The target is a phage tail assembly chaperone protein (E, or 41 or 14) from Roseobacteraceae, and the binder is a nanobody.

Target sequence: MSENPKWLVEGDDGSITIKFDDLKSAPEIDGTKVKVLTMREPTAQDQVTADKSAGHAGDKEISLFANLTEQSPEAIGALKIRAYSRLQAAYELFTS

Starting nanobody: EVQLVESGGGLVQAGGSLRLSCVASGIDLNRFWLAWYRQPPGNERDWVATITILFTSYADSVKGRFTVSRDNAKNTLYLQMNSLEPEDTATYYCWDFWGDIWGQGTLVTVSS

The two are predicted to dock like this:
């Protein structure tokens, strides 16, 4: 069992807050730099809804993360890899 | 150094099965978007299957016959190929989307 990275913070409501302020290339959403995103805990229906969406497995994952963070799929898809991988790490906490 | 090495190719009769493996070194595959592509003789590479941490997707030509999976403990990506047809003959490559890294390929030949 390892401790969470400093950039992942569990909330009292079961959500996970993802911080980006330590990245040199901070993510931008709608032209605005974003310091944090909050991912709500996924339900089984969230998985089913994303799996039914069109596209490759990558498109489905982007759609799921977009729903969970209340962002557009386009905004999530535009994240650079260092920022995107933090969303993946947050999701893994829900399944660990 | 990041490397992907495919294995498991060979000659098989139509209707047969093969399982391809792609072993990674230098990276941890558990969160990466990974894909199988194939290149039929004299043709371009075609997408076969993609796997992310949560989802899989397949080209229409292989749906229901091929299954992509991974074993994170072995740092290995698999492609289970069932009900093989002569048109599945190709060199199969694994691909790491994030690093844009390809394996060397493994040849699959399906005889009629």
């Amino acid at each position: 069992m390892s401790e969470n990275p400093k950039w992942l913070v569990e909330g009292d409501d079961g959500s996970i807050t993802i911080k980006f302020d330590d990245l040199k290339s901070a993510p931008e959403i709608d032209g605005t730099k974003v310091k944090v995103l909050t991912m709500r805990e996924p339900t089984a229906q969230d998985q089913v809804t994303a799996d039914k969406s069109a596209g490759h497995a990558g498109d489905k994952e982007i759609s799921l993360f977009a729903n969970l963070t209340e962002q557009s799929p386009e905004a999530i898809g535009a994240l650079k890899i260092r920022a995107y991988s933090r969303l993946q790490a947050a999701y893994e906490l829900f399944t660990s | 150094e990041v490397q992907l090495v495919e294995s498991g190719g060979g000659l098989v009769q139509a209707g047969g099965s093969l399982r391809l493996s792609c072993v990674a070194s230098g990276i941890d595959l558990n969160r990466f978007w990974l894909a199988w592509y194939r290149q039929p003789p004299g043709n371009e590479r075609d997408w076969v299957a993609t796997i992310t941490i949560l989802f899989t997707s397949y080209a229409d030509s292989v749906k229901g016959r091929f299954t992509v999976s991974r074993d994170n403990a072995k740092n290995t990506l698999y492609l289970q190929m069932n009900s093989l047809e002569p048109e599945d003959t190709a060199t199969y490559y694994c691909w790491d989307f994030w690093g844009d890294i390809w394996g060397q390929g493994t040849l699959v030949t399906v005889s009629s």

The site is almost entirely helical, with one stretch running from target Gln47 to Phe65, including the loop residue His56, and another from Ile81 to Glu92. The starting nanobody meets it with all three CDR loops and framework Trp47. Numbering is sequential along each chain and follows no antibody scheme.

All structures and effects on binding described here are computed, not measured. Each design is built on and compared with the template, the best design up to that point.

## Design 1: F32S

With F32S in CDR1, the nanobody is predicted to bind more tightly, and this design becomes the template. Neither Phe32 nor Ser32 keeps a steady hold on the target, so the contacts do not explain the gain.

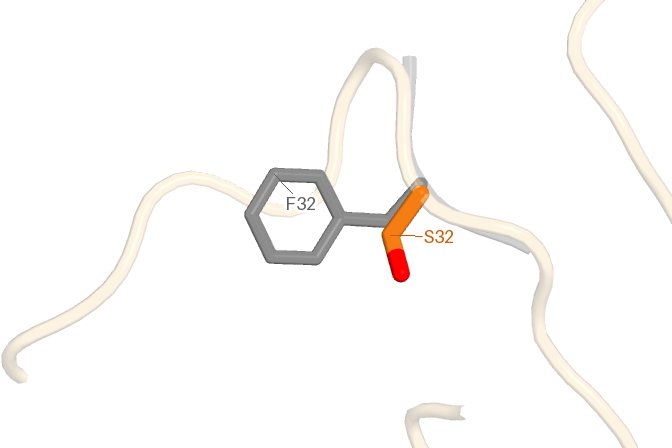
F32S, with the old side chain gray and the new one orange; target residues, blue in close-ups, are too distant to appear here. Only one of the repeated predictions is pictured each time, with dashes for its possible hydrogen bonds; the discussion ignores those that don't recur across predictions.

## Design 2: T52L

T52L in CDR2 scores far below the template. Binder Thr52 rests against target Ala57 and hydrogen-bonds to Glu61, whereas the leucine variant cannot be placed reliably on the target. Leucine is larger and has no hydroxyl, so crowding and a lost bond are both plausible causes.

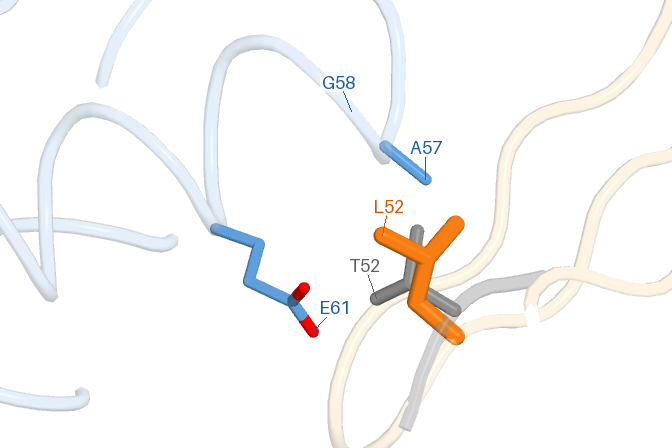
T52L beside target Ala57, Gly58 and Glu61.

## Design 3: F55V

The CDR2 replacement F55V is expected to hurt binding greatly. Binder Phe55 lies among target Gln47, Ala50, Asp51, Ala57, Lys60, Glu61 and Leu64, where even the charged residues offer carbon atoms for a ring to cover. With valine, no dependable arrangement of the complex emerges, probably because so short a side chain cannot span this surface.

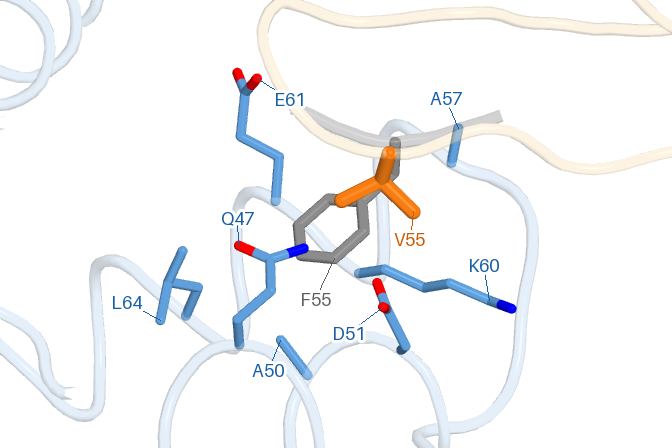
F55V among target Gln47, Ala50, Asp51, Ala57, Lys60, Glu61 and Leu64.

## Design 4: W98Y

W98Y in CDR3 scores about level with the template and is not kept. Binder Trp98 leans on target Ile81 and Tyr84. Tyrosine retains Ile81 but trades Tyr84 for contact and a hydrogen bond with Gln88, while binder Phe97 now reaches Ile81. The gains and the loss appear to cancel.

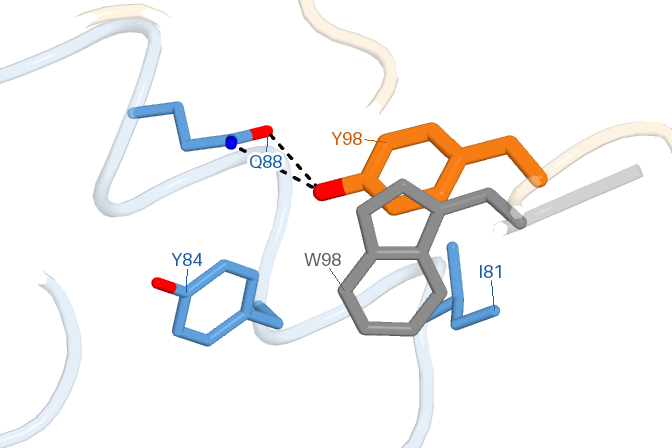
W98Y with target Ile81, Tyr84 and Gln88.

## Design 5: N30T+S57K

N30T+S57K gives a far poorer predicted binder. Binder Asn30 in CDR1 has no lasting target contact, while Ser57 in CDR2 sits against target His56 and Ala57 and hydrogen-bonds to the Ala57 backbone. The variant's placement is uncertain. A long, charged lysine in that close approach is the likelier cause, but the replacements are not tested separately.

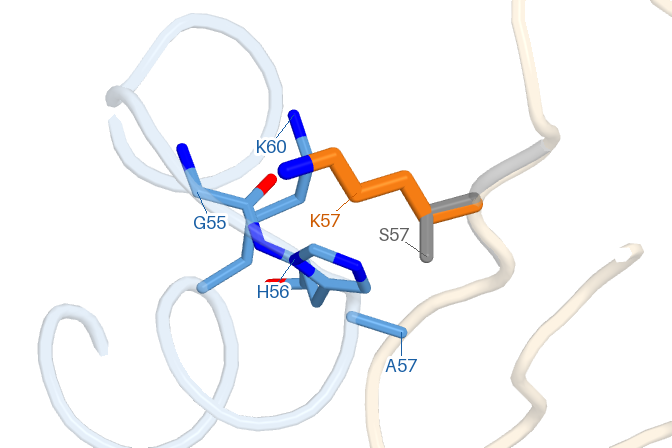
S57K, with the variant overlaid on the earlier design's pose, near target Gly55, His56, Ala57 and Lys60.

## Design 6: I53V

The design carrying I53V in CDR2 is predicted to bind more weakly. Valine, one carbon smaller, preserves both the backbone hydrogen bond to target Glu61 and the contact with Gln88. Nearby, binder Arg31 loses touch with target Glu92. The cost may be indirect, since the contacts at position 53 itself do not account for it.

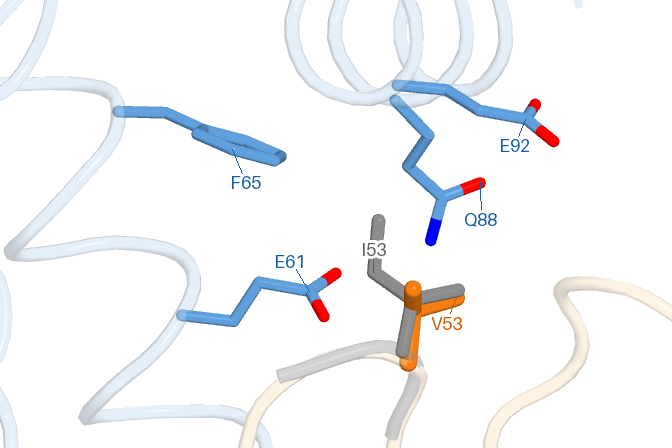
I53V with target Glu61, Phe65, Gln88 and Glu92.

## Design 7: S57I

S57I scores far below the template. Isoleucine still touches target Ala57 but gives up the serine's contact with His56 and its hydrogen bond to the Ala57 backbone. Binder Thr50 picks up His56, including a hydrogen bond, yet this apparently cannot make up for losing a small hydroxyl-bearing residue next to the target's main chain.

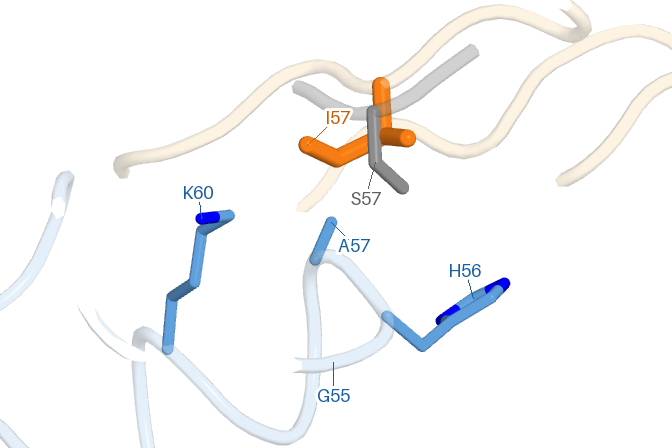
S57I beside target Gly55, His56, Ala57 and Lys60.

## Design 8: F55L

With F55L, predicted binding is much weaker. Leucine keeps target Ala50, Asp51, Lys60 and Glu61 but no longer reaches Gln47, Ala57 or Leu64, and binder Leu54 parts from target Phe65. Binder Thr50 and Thr52 gain contacts with target His56 and Glu61, respectively. Hydrophobic character alone seems insufficient here without the breadth of the ring.

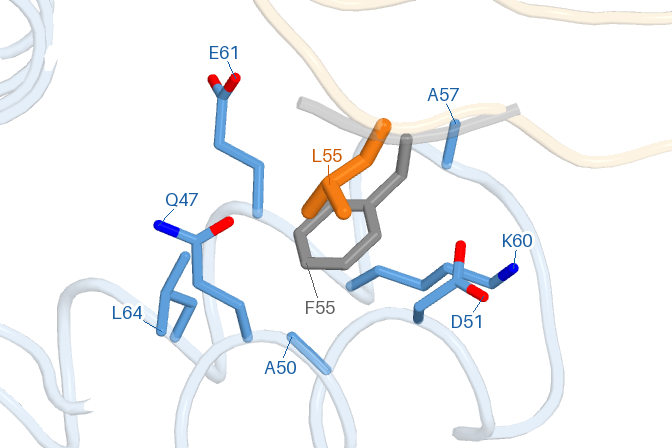
F55L among target Gln47, Ala50, Asp51, Ala57, Lys60, Glu61 and Leu64.

## Design 9: F55W+T56S

Together, the CDR2 replacements F55W+T56S are expected to hurt badly. Tryptophan retains most of the phenylalanine's partners and adds a hydrogen bond to target Asp51, but loses Gln47. Binder Thr56 only grazes target Ala57 and Lys60, and serine grazes Ala57 alone. The larger ring may fit less well, although its effect cannot be separated from that of T56S.

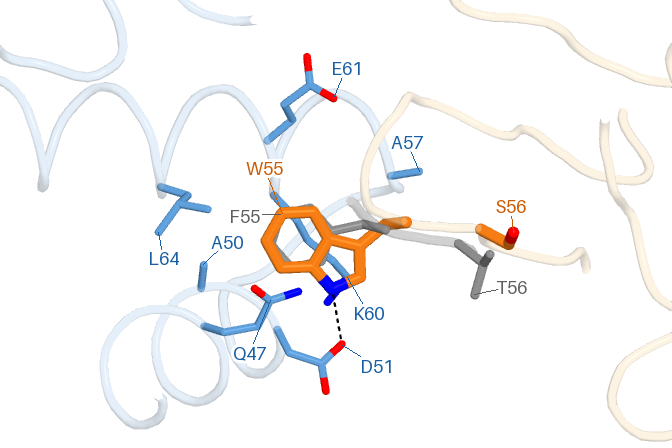
F55W+T56S with target residues including Gln47, Asp51, Ala57 and Lys60.

## Design 10: L54D

L54D in CDR2 makes a much poorer predicted binder. Binder Leu54 nestles against the rings of target Phe65 and Tyr91, and the aspartate variant finds no convincing position on the target. Burying a carboxylate on this nonpolar patch, close to the acidic target Glu61, is probably costly.

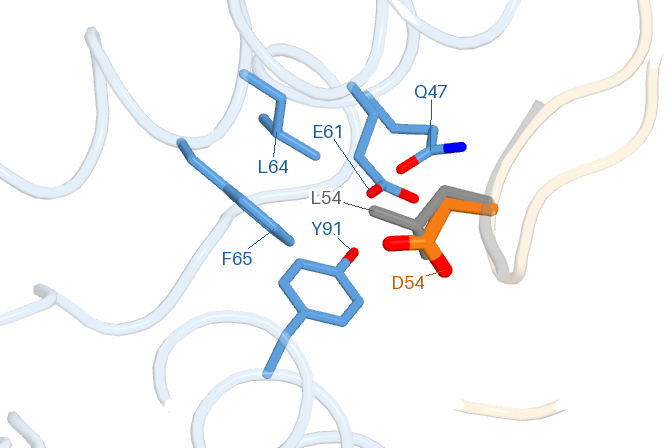
L54D, overlaid on the earlier design's pose, with target Gln47, Glu61, Leu64, Phe65 and Tyr91.

## Design 11: W98F

W98F scores above the template and is carried forward alongside F32S. Phenylalanine meets target Ile81 and Tyr84 just as tryptophan does, so the contact partners do not explain the difference. A compact, wholly nonpolar ring may suit this patch best, which would also fit the lack of gain with tyrosine.

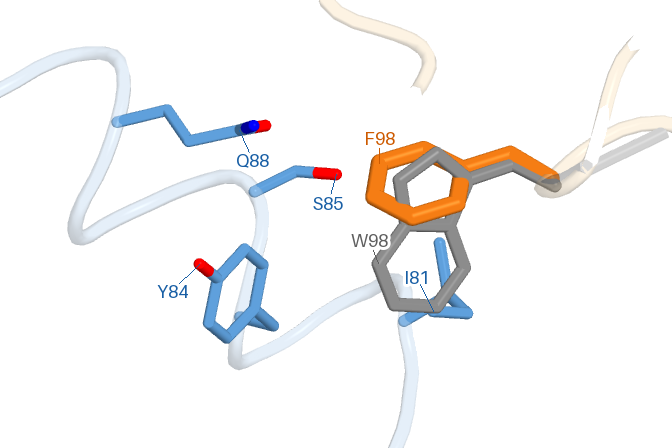
W98F with target Ile81, Tyr84, Ser85 and Gln88.

## Design 12: T52N

The T52N design is predicted to bind far more weakly. Asparagine keeps the threonine's contact with target Ala57 and a hydrogen bond to Glu61, and adds a bond to the Ala57 backbone. Binder Trp33 gains packing against Glu61, while binder Ile53 loses target Gln88. These changes hardly explain so large a drop, but together with T52L they suggest little room for a longer side chain.

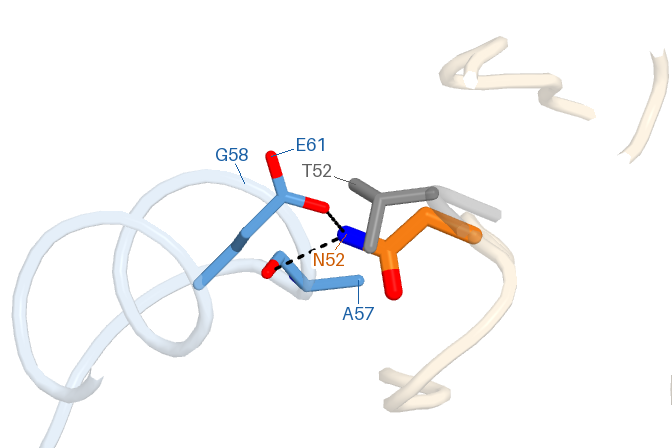
T52N beside target Ala57, Gly58 and Glu61.

## Design 13: S57Y

S57Y is expected to hurt binding severely. Tyrosine lies against target Ala57 and Lys60 but lacks the serine's His56 contact and its bond to the Ala57 backbone. Binder Leu54 also loses target Phe65. The tyrosine hydroxyl presumably sits too far out to stand in for that of serine.

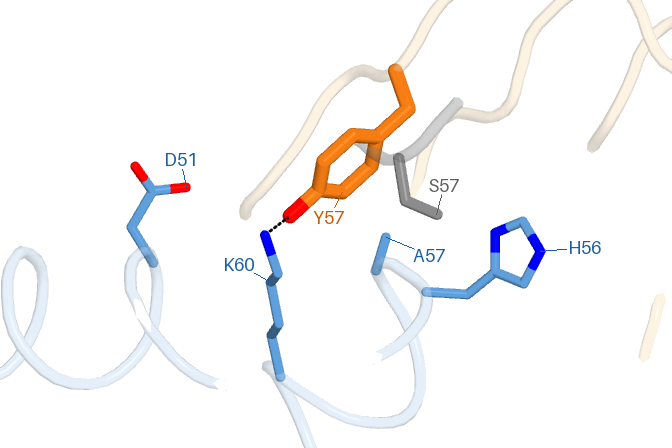
S57Y with target Asp51, His56, Ala57 and Lys60.

## Design 14: L54D

L54D, now made on the template containing Phe98, again scores far below it. In this template, binder Leu54 touches target Phe65 and Tyr91, and its backbone hydrogen-bonds to Gln47. With aspartate the binding geometry is once more unresolved, consistent with a patch that disfavors negative charge.

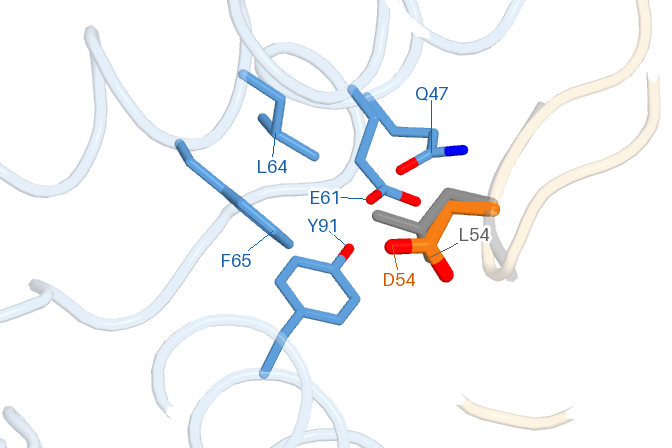
L54D, superimposed on the earlier design's pose, near target Gln47, Glu61, Leu64, Phe65 and Tyr91.

## Design 15: D28T+I53F

D28T+I53F yields a better predicted binder, and both replacements enter the template. Binder position 28 in CDR1 has no stable target contact before or after. Where Ile53 meets only target Gln88, Phe53 also reaches Tyr91 and Glu92 and makes a backbone hydrogen bond to Glu61.

Target Glu61 further gains packing from binder Trp33 and a bond from the Leu54 backbone, while binder Arg31 loses its packing against Glu92. The ring's wider coverage of the helix is a plausible reason for the gain, but a contribution from D28T cannot be excluded.

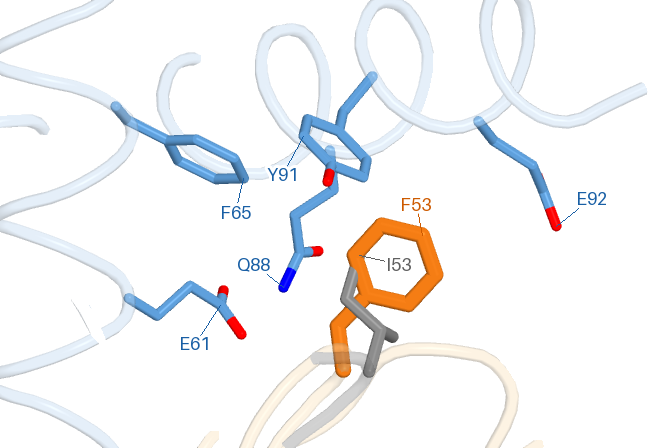
I53F with target Glu61, Phe65, Gln88, Tyr91 and Glu92.

## Design 16: L54I+F98A

With L54I+F98A, the nanobody is predicted to bind more weakly, so the template stands. Binder Ile54 keeps the backbone bond to target Glu61 and the contacts with Phe65 and Tyr91, and adds packing against Glu61 and Leu64. Binder Ala98 gives up the ring's contacts with target Ile81, Tyr84 and Gln88, and binder Phe55 loses target Gln47. Removing the ring is the likelier cause, though neither replacement is tested alone.

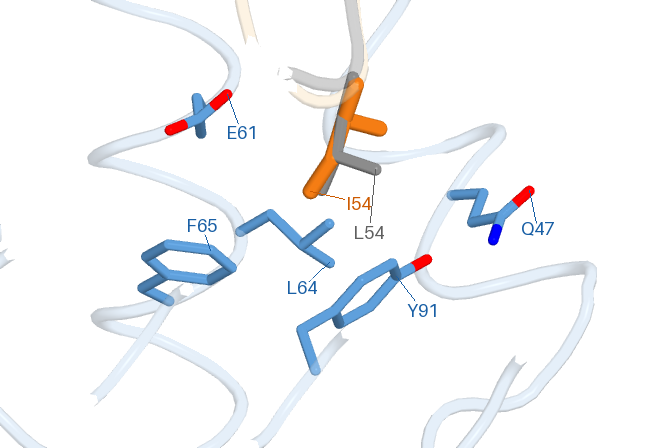
L54I with target Gln47, Glu61, Leu64, Phe65 and Tyr91.

## The final design

The best design overall is design 15, which carries D28T+F32S+I53F+W98F. It is predicted to bind far more tightly than the starting nanobody, and its interface is modelled with confidence.

Final sequence: EVQLVESGGGLVQAGGSLRLSCVASGITLNRSWLAWYRQPPGNERDWVATITFLFTSYADSVKGRFTVSRDNAKNTLYLQMNSLEPEDTATYYCWDFFGDIWGQGTLVTVSS

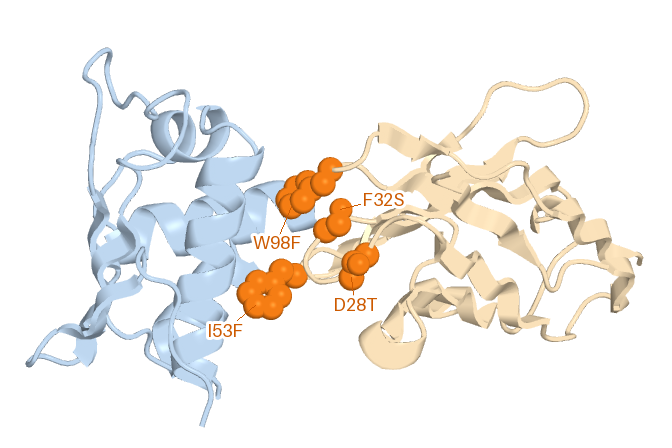
The whole final complex, with the target pale blue, the binder pale orange and the side chains that differ from the start as orange spheres.

## What this target wants

The predictions favor a binder that surrounds target Glu61 with hydrogen bonds and covers the neighboring helical surfaces with nonpolar side chains. In the final model, those bonds come from binder Trp33, Thr52 and the backbone of Phe53 and Leu54. Binder Arg31 adds a backbone bond to target Gln88 and a salt bridge with Glu92, and binder Trp47 rests on target His56. No design tests replacing Arg31, Trp33 or Trp47.

CDR2 carries much of the interface. The predictions favor small hydroxyl-bearing residues at two of its positions, Thr52 and Ser57, both close to target Ala57. They also favor a nonpolar residue such as leucine at binder position 54, facing target Phe65 and Tyr91, and phenylalanine at 55. At 53, phenylalanine is favored, at least together with D28T. In CDR3, phenylalanine is the preferred ring at 98, against target Ile81 and Tyr84. Binder Ser32 is worth keeping, although its predicted benefit is unexplained.

On the same computed evidence, avoid longer side chains at binder positions 52 and 57, aspartate at 54 and smaller residues at 53 or 55. Tryptophan at 55 and alanine at 98 are also suspect, though each appears only in a paired replacement. An added hydrogen bond is not reason enough to accept a replacement, since preserving the fit of CDR2 appears to matter more.